Scientist: An aspartate sits on a helix of this universal stress protein from Pseudomonadota, beside a strand with nonpolar side chains. How does our nanobody meet that surface?

Target: MADKKPDSPSHEPPRGPILVPVDFSAHSEAALLLASDFADGLGCKLAVLHVVHDPQNMPGYYARMAGKKTLTRMADIAGEMLDEFMAKVQKRHPERHALHKAEVLLVKGIPVTRILQVVEKEKASMVVMGSKGATGLRHLLLGSVAEQVLGLAKLPVTIVKEQPKY

Starting nanobody: QVQLQESGGGLVQAGGSLRLSCAASGRPIIFLTTGWYRQAPGKERELVATISNLGDINYADSVRGRFTIARDNAKNTVYLQMNSLNPEDTAVYYCNAIANYYFEGERPQYWGQGTQVTVSS

Structure prediction before any mutation:
């Protein structure tokens, strides 16, 4: 069979996607835009992730009995917010190819835990995420999710600050 | 949570036209991939037409040129205009909507109850 005439060996395996955790903030939007530039430049895919928190105030058994319906509603609301966030960013940036082909993922749980699990499951090549500016402490600190991901991840992590538009 | 309600089905003579409507509630259809499937007695449900959240339209070969899918964002409604109907178009037509994200590995999907279209010769 006459395939393309490859060198031997034939080609590199595809680079894994860039994973972008978002929380619908301006800094997560900035992270998404930078990640889309990286993905377009590297020829890899983009995966956008939102982690919806479980209700923190519900008692254990009672949360399970009543919370199935409540958790479904929270996931529906988060899905709506994720759709709106993506549509808004995509509409403003029609030229960003990876952004428009992004795989969009919603999971529930603890953000740090689920981000690291999705990195493994998707075989991500990089995480690009926003930092959080603390209210009243703008000269300080990564948000706790970004800080923990940096400490625990075993792949490149890019932290994007809330800054001027590109 | 999305709920879909079809209307506009009925009996029509071959060569005639019908317009199906699917009113959606719960979410704006501009964030969903929406469309129409049909199932004739004893056959599997098959795709008729879809319109993506970005406006991309796809038709089954058997209906291309005769059917037109459209949406009215203000009414949160998807339409299927069916022209030049023939008896082979007889089926239950179902409205479908699919989220454009994966929740825990699966895309949320929603179905209407269906509306009967019967084309007599």
């Amino acid at each position: 069979m006459a395939d393309k005439k490859p060198d031997s060996p034939s080609h590199e395996p595809p680079r894994g996607p860039i994973l972008v955790p978002v929380d619908f903030s301006a800094h997560s939007e900035a992270a998404l835009l930078l990640a889309s530039d990286f993905a377009d430049g590297l020829g890899c895919k983009l995966a956008v992730l939102h982690v919806v928190h479980d209700p923190q105030n519900m008692p254990g058994y009672y949360a399970r009995m009543a919370g199935k319906k409540t958790l479904t509603r929270m996931a529906d609301i988060a899905g709506e917010m994720l759709d709106e966030f993506m549509a808004k960013v995509q509409k403003r940036h029609p030229e960003r190819h990876a952004l428009h082909k992004a795989e969009v993922l919603l999971v529930k749980g603890i953000p740090v835990t689920r981000i690291l699990q999705v990195v493994e499951k998707e075989k991500a090549s990089m995480v690009v995420m926003g930092s959080k500016g603390a209210t009243g402490l703008r000269h300080l600190l990564l948000g706790s999710v970004a800080e923990q991901v940096l400490g625990l991840a075993k792949l490149p992590v890019t932290i994007v600050k809330e800054q001027p538009k590109y | 949570q999305v709920q879909l309600q079809e209307s506009g089905g009925g009996l029509v003579q071959a060569g005639g036209s019908l317009r199906l409507s699917c009113a959606a509630s719960g979410r704006p259809i501009i964030f969903l991939t929406t469309g129409w499937y049909r199932q004739a007695p004893g056959k599997e449900r098959e795709l008729v037409a879809t319109i993506s959240n970005l406006g991309d339209i796809n038709y089954a070969d058997s209906v291309r040129g005769r059917f037109t899918i459209a949406r009215d964002n203000a009414k949160n409604t998807v339409y299927l205009q069916m022209n030049s109907l023939n008896p082979e178009d007889t089926a239950v037509y179902y409205c479908n909507a699919i989220a454009n994200y994966y929740f825990e590995g699966e895309r949320p999907q929603y179905w209407g109850q269906g509306t009967q279209v019967t084309v007599s010769s």

Colleague: That is the target's Asp83. The nanobody's Arg27 forms a salt bridge with it, Phe31 and Tyr101 lie against it, and CDR3 pairs with the strand through backbone hydrogen bonds. Numbering is sequential along each chain, not an antibody scheme. Every structure and outcome here is a computed prediction, not a measurement.

Scientist: The first round puts Asn100→Met into the nanobody's CDR3. What happens?

Colleague: It is predicted to weaken binding. Both side chains only graze target Asp83 and Val104, so the contacts offer no explanation. The starting design remains our template, the best so far.

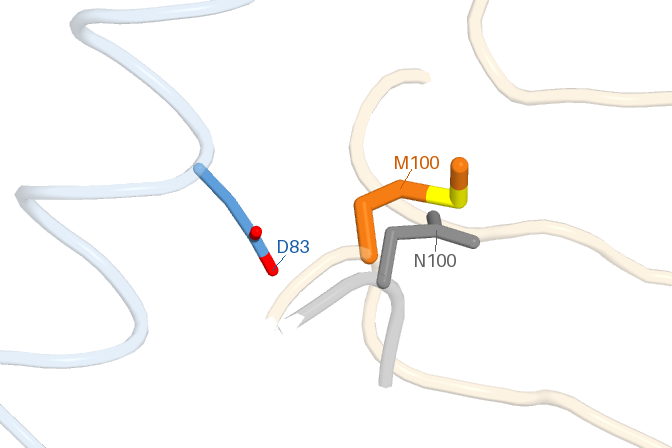
Asn100→Met near target Asp83, with the old side chain gray, the new one orange and target residues blue. Dashes in these pictures mark polar contacts in a single prediction; some don't hold up in repeat predictions, and the text doesn't count them.

Scientist: What about Tyr101→Lys/Glu104→Arg, both in CDR3?

Colleague: Expect a far weaker binder, with no reliable placement on the target. Tyr101 covered target Gly79, Asp83, Val104 and Leu106, while Glu104 formed a salt bridge with target Arg114. Lost packing and charge repulsion could both contribute.

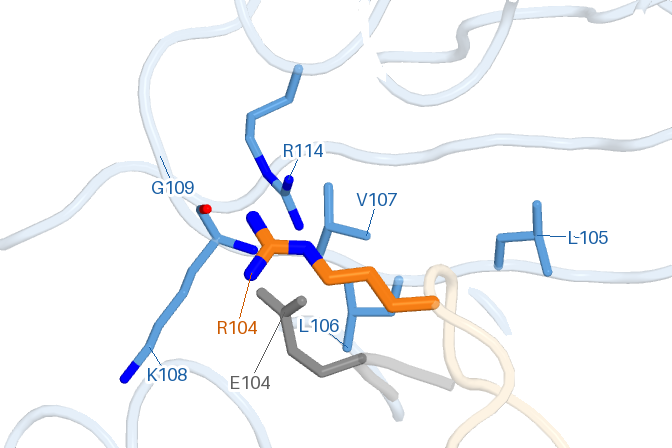
Glu104→Arg laid onto the earlier pose, near target Leu106, Lys108 and Arg114.

Scientist: And the neighboring Tyr102→Arg?

Colleague: That is predicted to strengthen binding, and it becomes the template. Arginine keeps the backbone hydrogen bonds to target Val104 and Leu106 and the contact with Leu105. Where tyrosine simply rested against target Glu103, it forms a salt bridge, the likely gain.

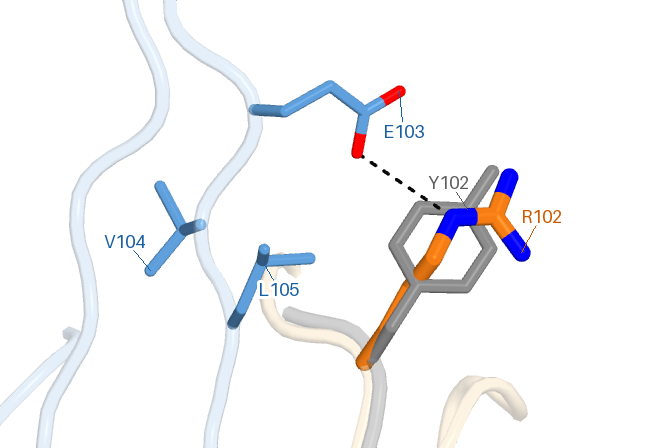
Tyr102→Arg beside target Glu103, Val104 and Leu105.

Scientist: How does Ile30→Ala/Ile98→Gly/Arg102→Lys fare?

Colleague: The modelled interface improves, so all three carry forward. Lysine keeps the salt bridge and strand pairing but leaves target Leu105. Positions 30 and 98 make no lasting target contact before or after. Elsewhere, Leu54 reaches target Gln90, Tyr101 reaches Leu82, and Asn100's backbone bonds to Asp83. The loops may settle differently, though no single substitution can take the credit.

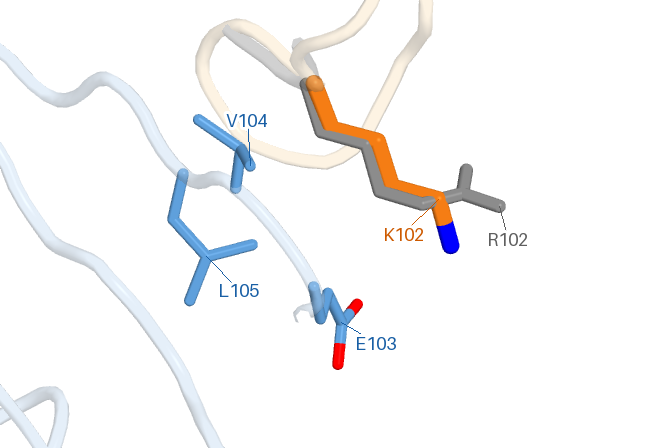
Arg102→Lys beside target Glu103, Val104 and Leu105.

Scientist: Suppose we make Arg27→Gln/Leu54→Phe/Lys102→Thr, one in each CDR.

Colleague: This is expected to reduce affinity, so the template stays. Phe54 extends from target Gln90 to Lys91, Pro94 and His100, but the salt bridges to target Asp83 and Glu103 disappear. The added packing apparently cannot make up for them.

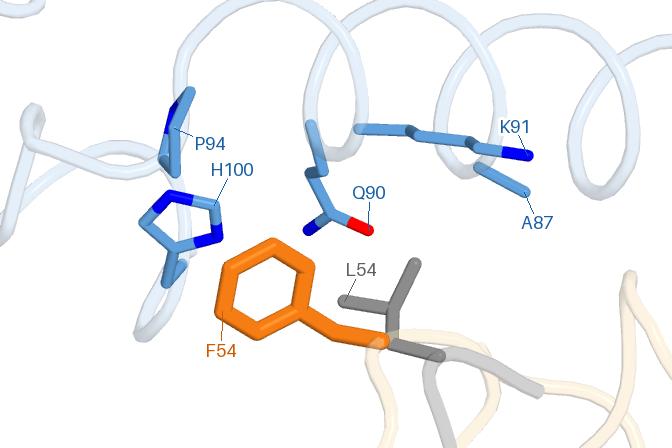
Leu54→Phe near target Gln90, Lys91, Pro94 and His100.

Scientist: What does Glu104→Ile do?

Colleague: It is predicted to be damaging. Glutamate hydrogen-bonded to the backbone of target Leu106 and Lys108, touched Val107 and paired with Arg114. Isoleucine just brushes Leu106, suggesting that this end of the loop loses its hold.

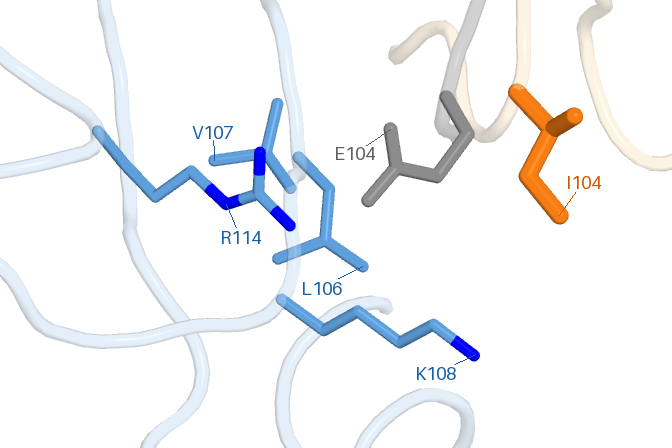
Glu104→Ile near target Leu106, Val107, Lys108 and Arg114.

Scientist: Tyr101 lies against that aspartate. What about Tyr101→Arg?

Colleague: The modelled interface deteriorates. Arginine touches the same target residues and adds a salt bridge to Asp83, but Asn100's backbone bond to that aspartate goes. A flat ring probably suits this largely nonpolar patch better than a flexible, charged chain.

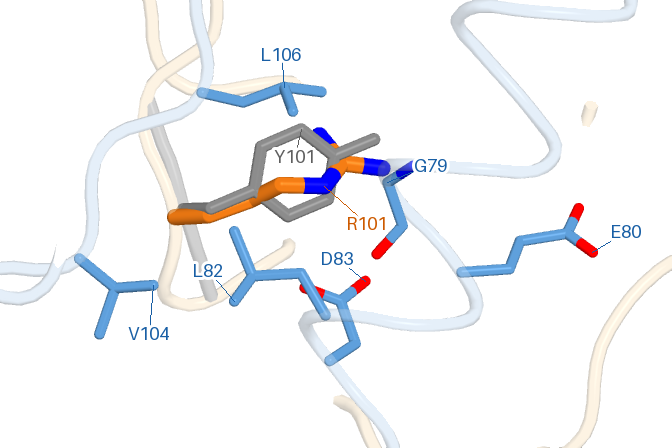
Tyr101→Arg among target Gly79, Leu82, Asp83, Val104 and Leu106.

Scientist: And Leu54→Phe/Tyr101→Trp/Glu104→His?

Colleague: That is expected to be a weaker binder. Phe54 adds target His100, while His104 keeps the strand contacts but lacks the Arg114 salt bridge. Trp101 hydrogen-bonds to target Gly79 and Asp83 but leaves Leu82, and Asn100's backbone bond is lost. This round cannot separate their effects.

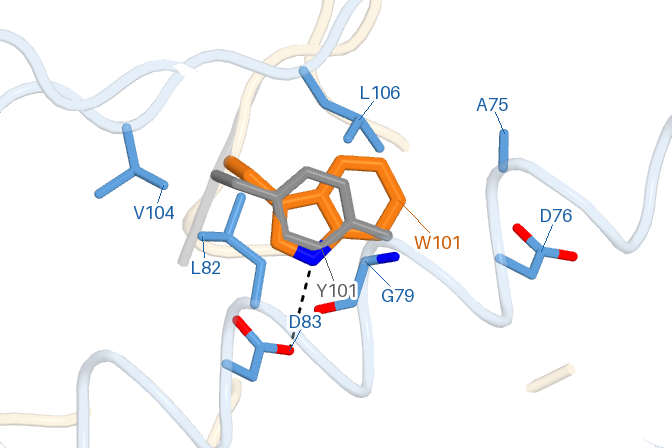
Tyr101→Trp near target Gly79, Leu82, Asp83 and Leu106.

Scientist: Then how does Tyr101→Trp do alone?

Colleague: It is predicted to weaken binding. The same hydrogen bonds form, and the Leu82 contact and Asn100's bond again vanish. Arg27 also stops packing against target Glu80. The larger ring may fit poorly between helix and strand.

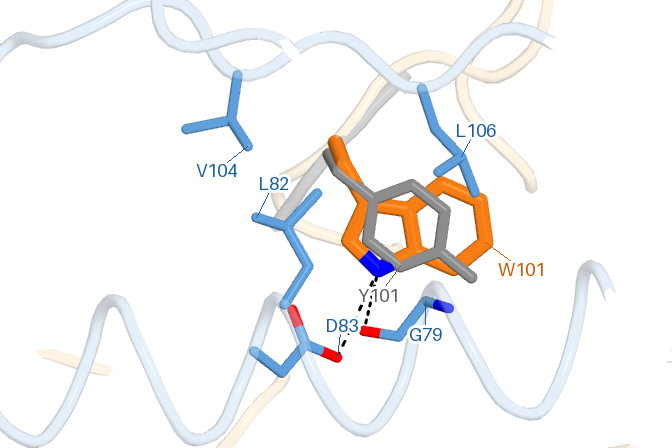
Tyr101→Trp among target Gly79, Leu82, Asp83, Val104 and Leu106.

Scientist: What comes of Arg27→Lys/Tyr101→Glu/Glu104→Ile?

Colleague: Predicted affinity falls sharply, and no dependable pose emerges. Ile104 was already unfavorable alone, and Glu101 would replace the ring with a negative charge beside target Asp83. Lys27's share is unknown.

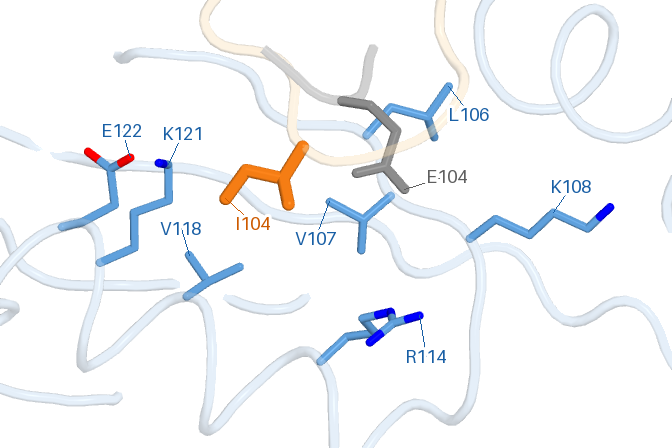
Glu104→Ile with target Leu106, Val107, Lys108 and Arg114.

Scientist: How about Asn53→Thr/Leu54→Gln in CDR2, together with Asn100→Gln?

Colleague: They are predicted to be tolerated, with little change, and the template stays. Thr53, like asparagine, hardly reaches the target. Gln54 hydrogen-bonds to the backbone of target Ala87 and Lys91, and Gln100 to Gln90. Such bonds may only repay the cost of displacing water.

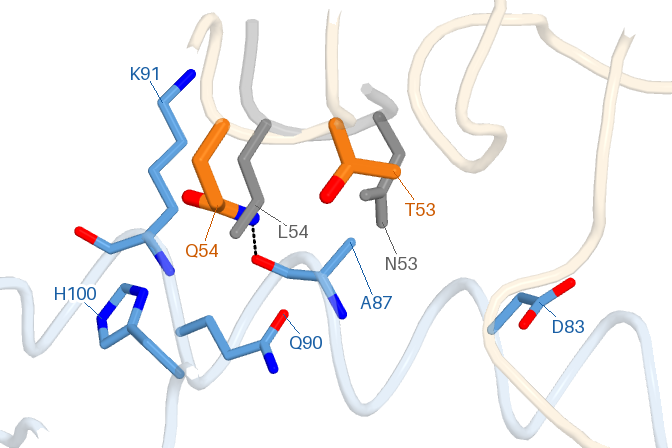
Leu54→Gln/Asn53→Thr near target Ala87, Gln90, Lys91 and His100.

Scientist: And Tyr101→Lys by itself?

Colleague: The modelled interface deteriorates greatly. Lysine forms a salt bridge with target Asp83 but gives up Leu82 and Leu106. Asn100's backbone bond and Leu54's contact with target Gln90 go too. As with arginine, charge seems a poor replacement for the ring.

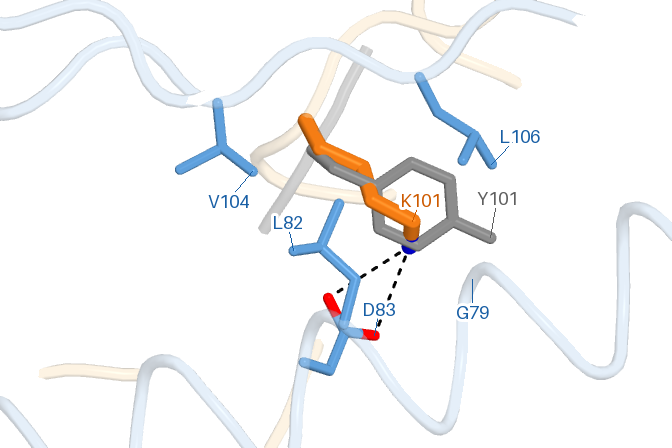
Tyr101→Lys among target Gly79, Leu82, Asp83, Val104 and Leu106.

Scientist: What does Ala99→Ser/Asn100→Met give in CDR3?

Colleague: It is expected to enhance affinity and becomes the template. Ser99 hydrogen-bonds to target Asp83, which alanine only grazed. Met100 keeps the backbone bond and nestles against target Met86, Ala87, Gln90 and Val104. Asn53 gains a hydrogen bond to Gln90, although Glu104 loses its strand contacts. Methionine was unfavorable in the first round, so its value probably depends on Ser99, the intervening substitutions, or both.

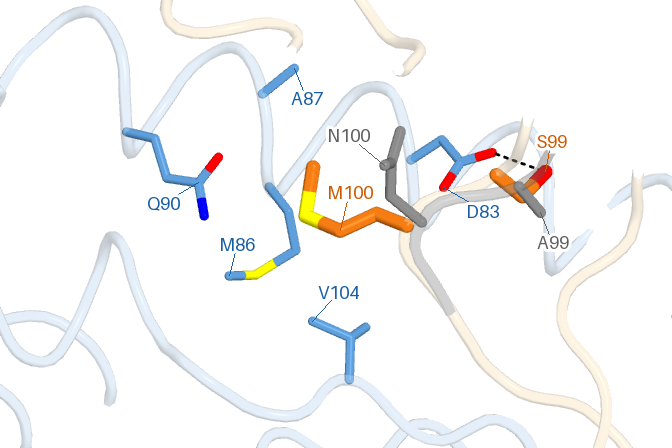
Asn100→Met/Ala99→Ser near target Asp83, Met86, Ala87, Gln90 and Val104.

Scientist: From there, what about Arg27→Tyr/Asn53→Glu/Phe103→Met?

Colleague: The prediction is a much weaker binder. Tyr27 bonds to the helix backbone but loses the salt bridge to target Asp83. Glu53 loses the Gln90 hydrogen bond and brings another acid toward an acidic helix. Met103 touches target Ala75 and Leu106, as phenylalanine did. Any of the three could contribute.

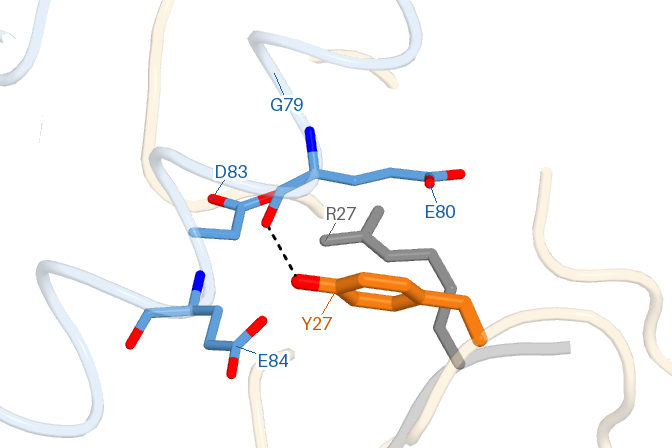
Arg27→Tyr near target Glu80, Asp83 and Glu84.

Scientist: And Met100→Ser/Tyr101→Phe/Glu104→Ala?

Colleague: That is predicted to be very damaging. Ser100 adds a hydrogen bond to target Asp83 but abandons all of methionine's packing. Phe101 retains tyrosine's contacts, and position 104 was already scarcely engaged. The lost packing is the likeliest cause, though it isn't isolated.

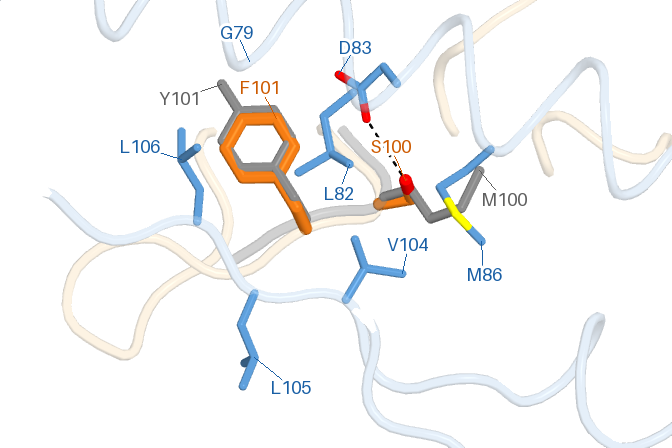
Tyr101→Phe/Met100→Ser near target Leu82, Asp83, Met86 and Val104.

Scientist: How does Ser99→Tyr/Met100→Asn compare?

Colleague: It is expected to reduce affinity. Both new side chains lean on target Asp83, but serine's hydrogen bond and methionine's wider packing are gone. Arg27 switches its salt bridge to target Glu80, and Phe31 leaves Asp83 and Ala87. Tyrosine may crowd the aspartate.

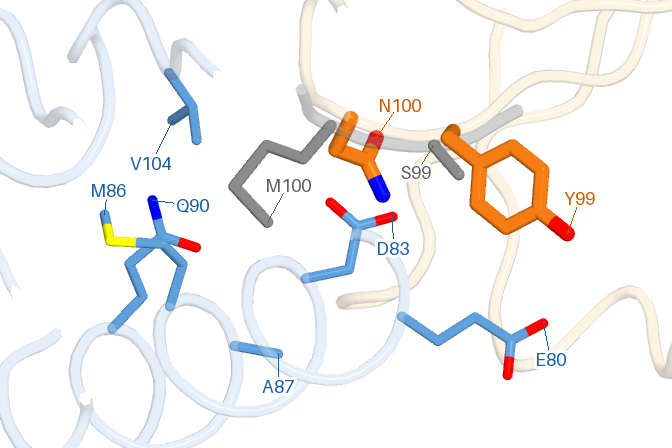
Met100→Asn/Ser99→Tyr near target Glu80, Asp83, Met86 and Ala87.

Scientist: What about Leu54→Val/Met100→Leu?

Colleague: Predicted binding is about the same, so the template holds. Val54 keeps leucine's contacts with target Gln90 and His100. Leu100 retains the backbone bond and packs against target Asp83 and Ala87, so a shorter nonpolar reach seems sufficient.

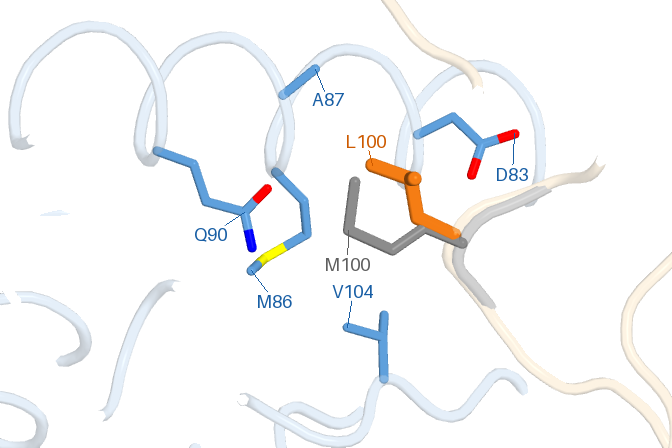
Met100→Leu near target Asp83, Met86, Ala87, Gln90 and Val104.

Scientist: Which design comes out best overall?

Colleague: The one carrying Ile30→Ala/Ile98→Gly/Ala99→Ser/Asn100→Met/Tyr102→Lys. It is expected to be a far stronger binder than the start, and its interface is predicted with confidence.

Final nanobody: QVQLQESGGGLVQAGGSLRLSCAASGRPIAFLTTGWYRQAPGKERELVATISNLGDINYADSVRGRFTIARDNAKNTVYLQMNSLNPEDTAVYYCNAGSMYKFEGERPQYWGQGTQVTVSS

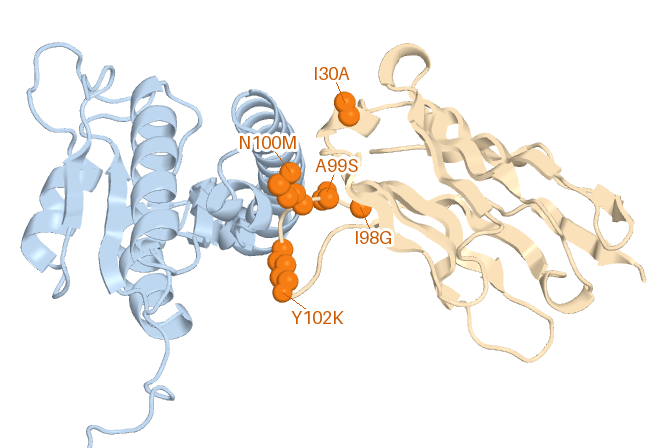
The final complex, with the target pale blue, the nanobody pale orange and side chains differing from the start as orange spheres.

Scientist: So what does this target want from a binder?

Colleague: The predictions favor surrounding target Asp83 with Arg27's positive charge, Ser99's small hydroxyl and the backbone of position 100. In that setting, position 100 suits a nonpolar side chain such as methionine or leucine. Tyr101 spans helix and strand, flanked by Phe103, while Phe31, Asn53 and Leu54 line the helical side. Position 102 pairs its backbone with the strand and favors a positive residue near target Glu103, although that salt bridge isn't steady in the final model.

They disfavor charge or tryptophan at 101, and combinations that give up Arg27's salt bridge or the packing at 100. Glu104 is better kept than replaced by isoleucine while it grips the strand. Extra hydrogen bonds or salt bridges do not appear to pay when they disturb the packing around them.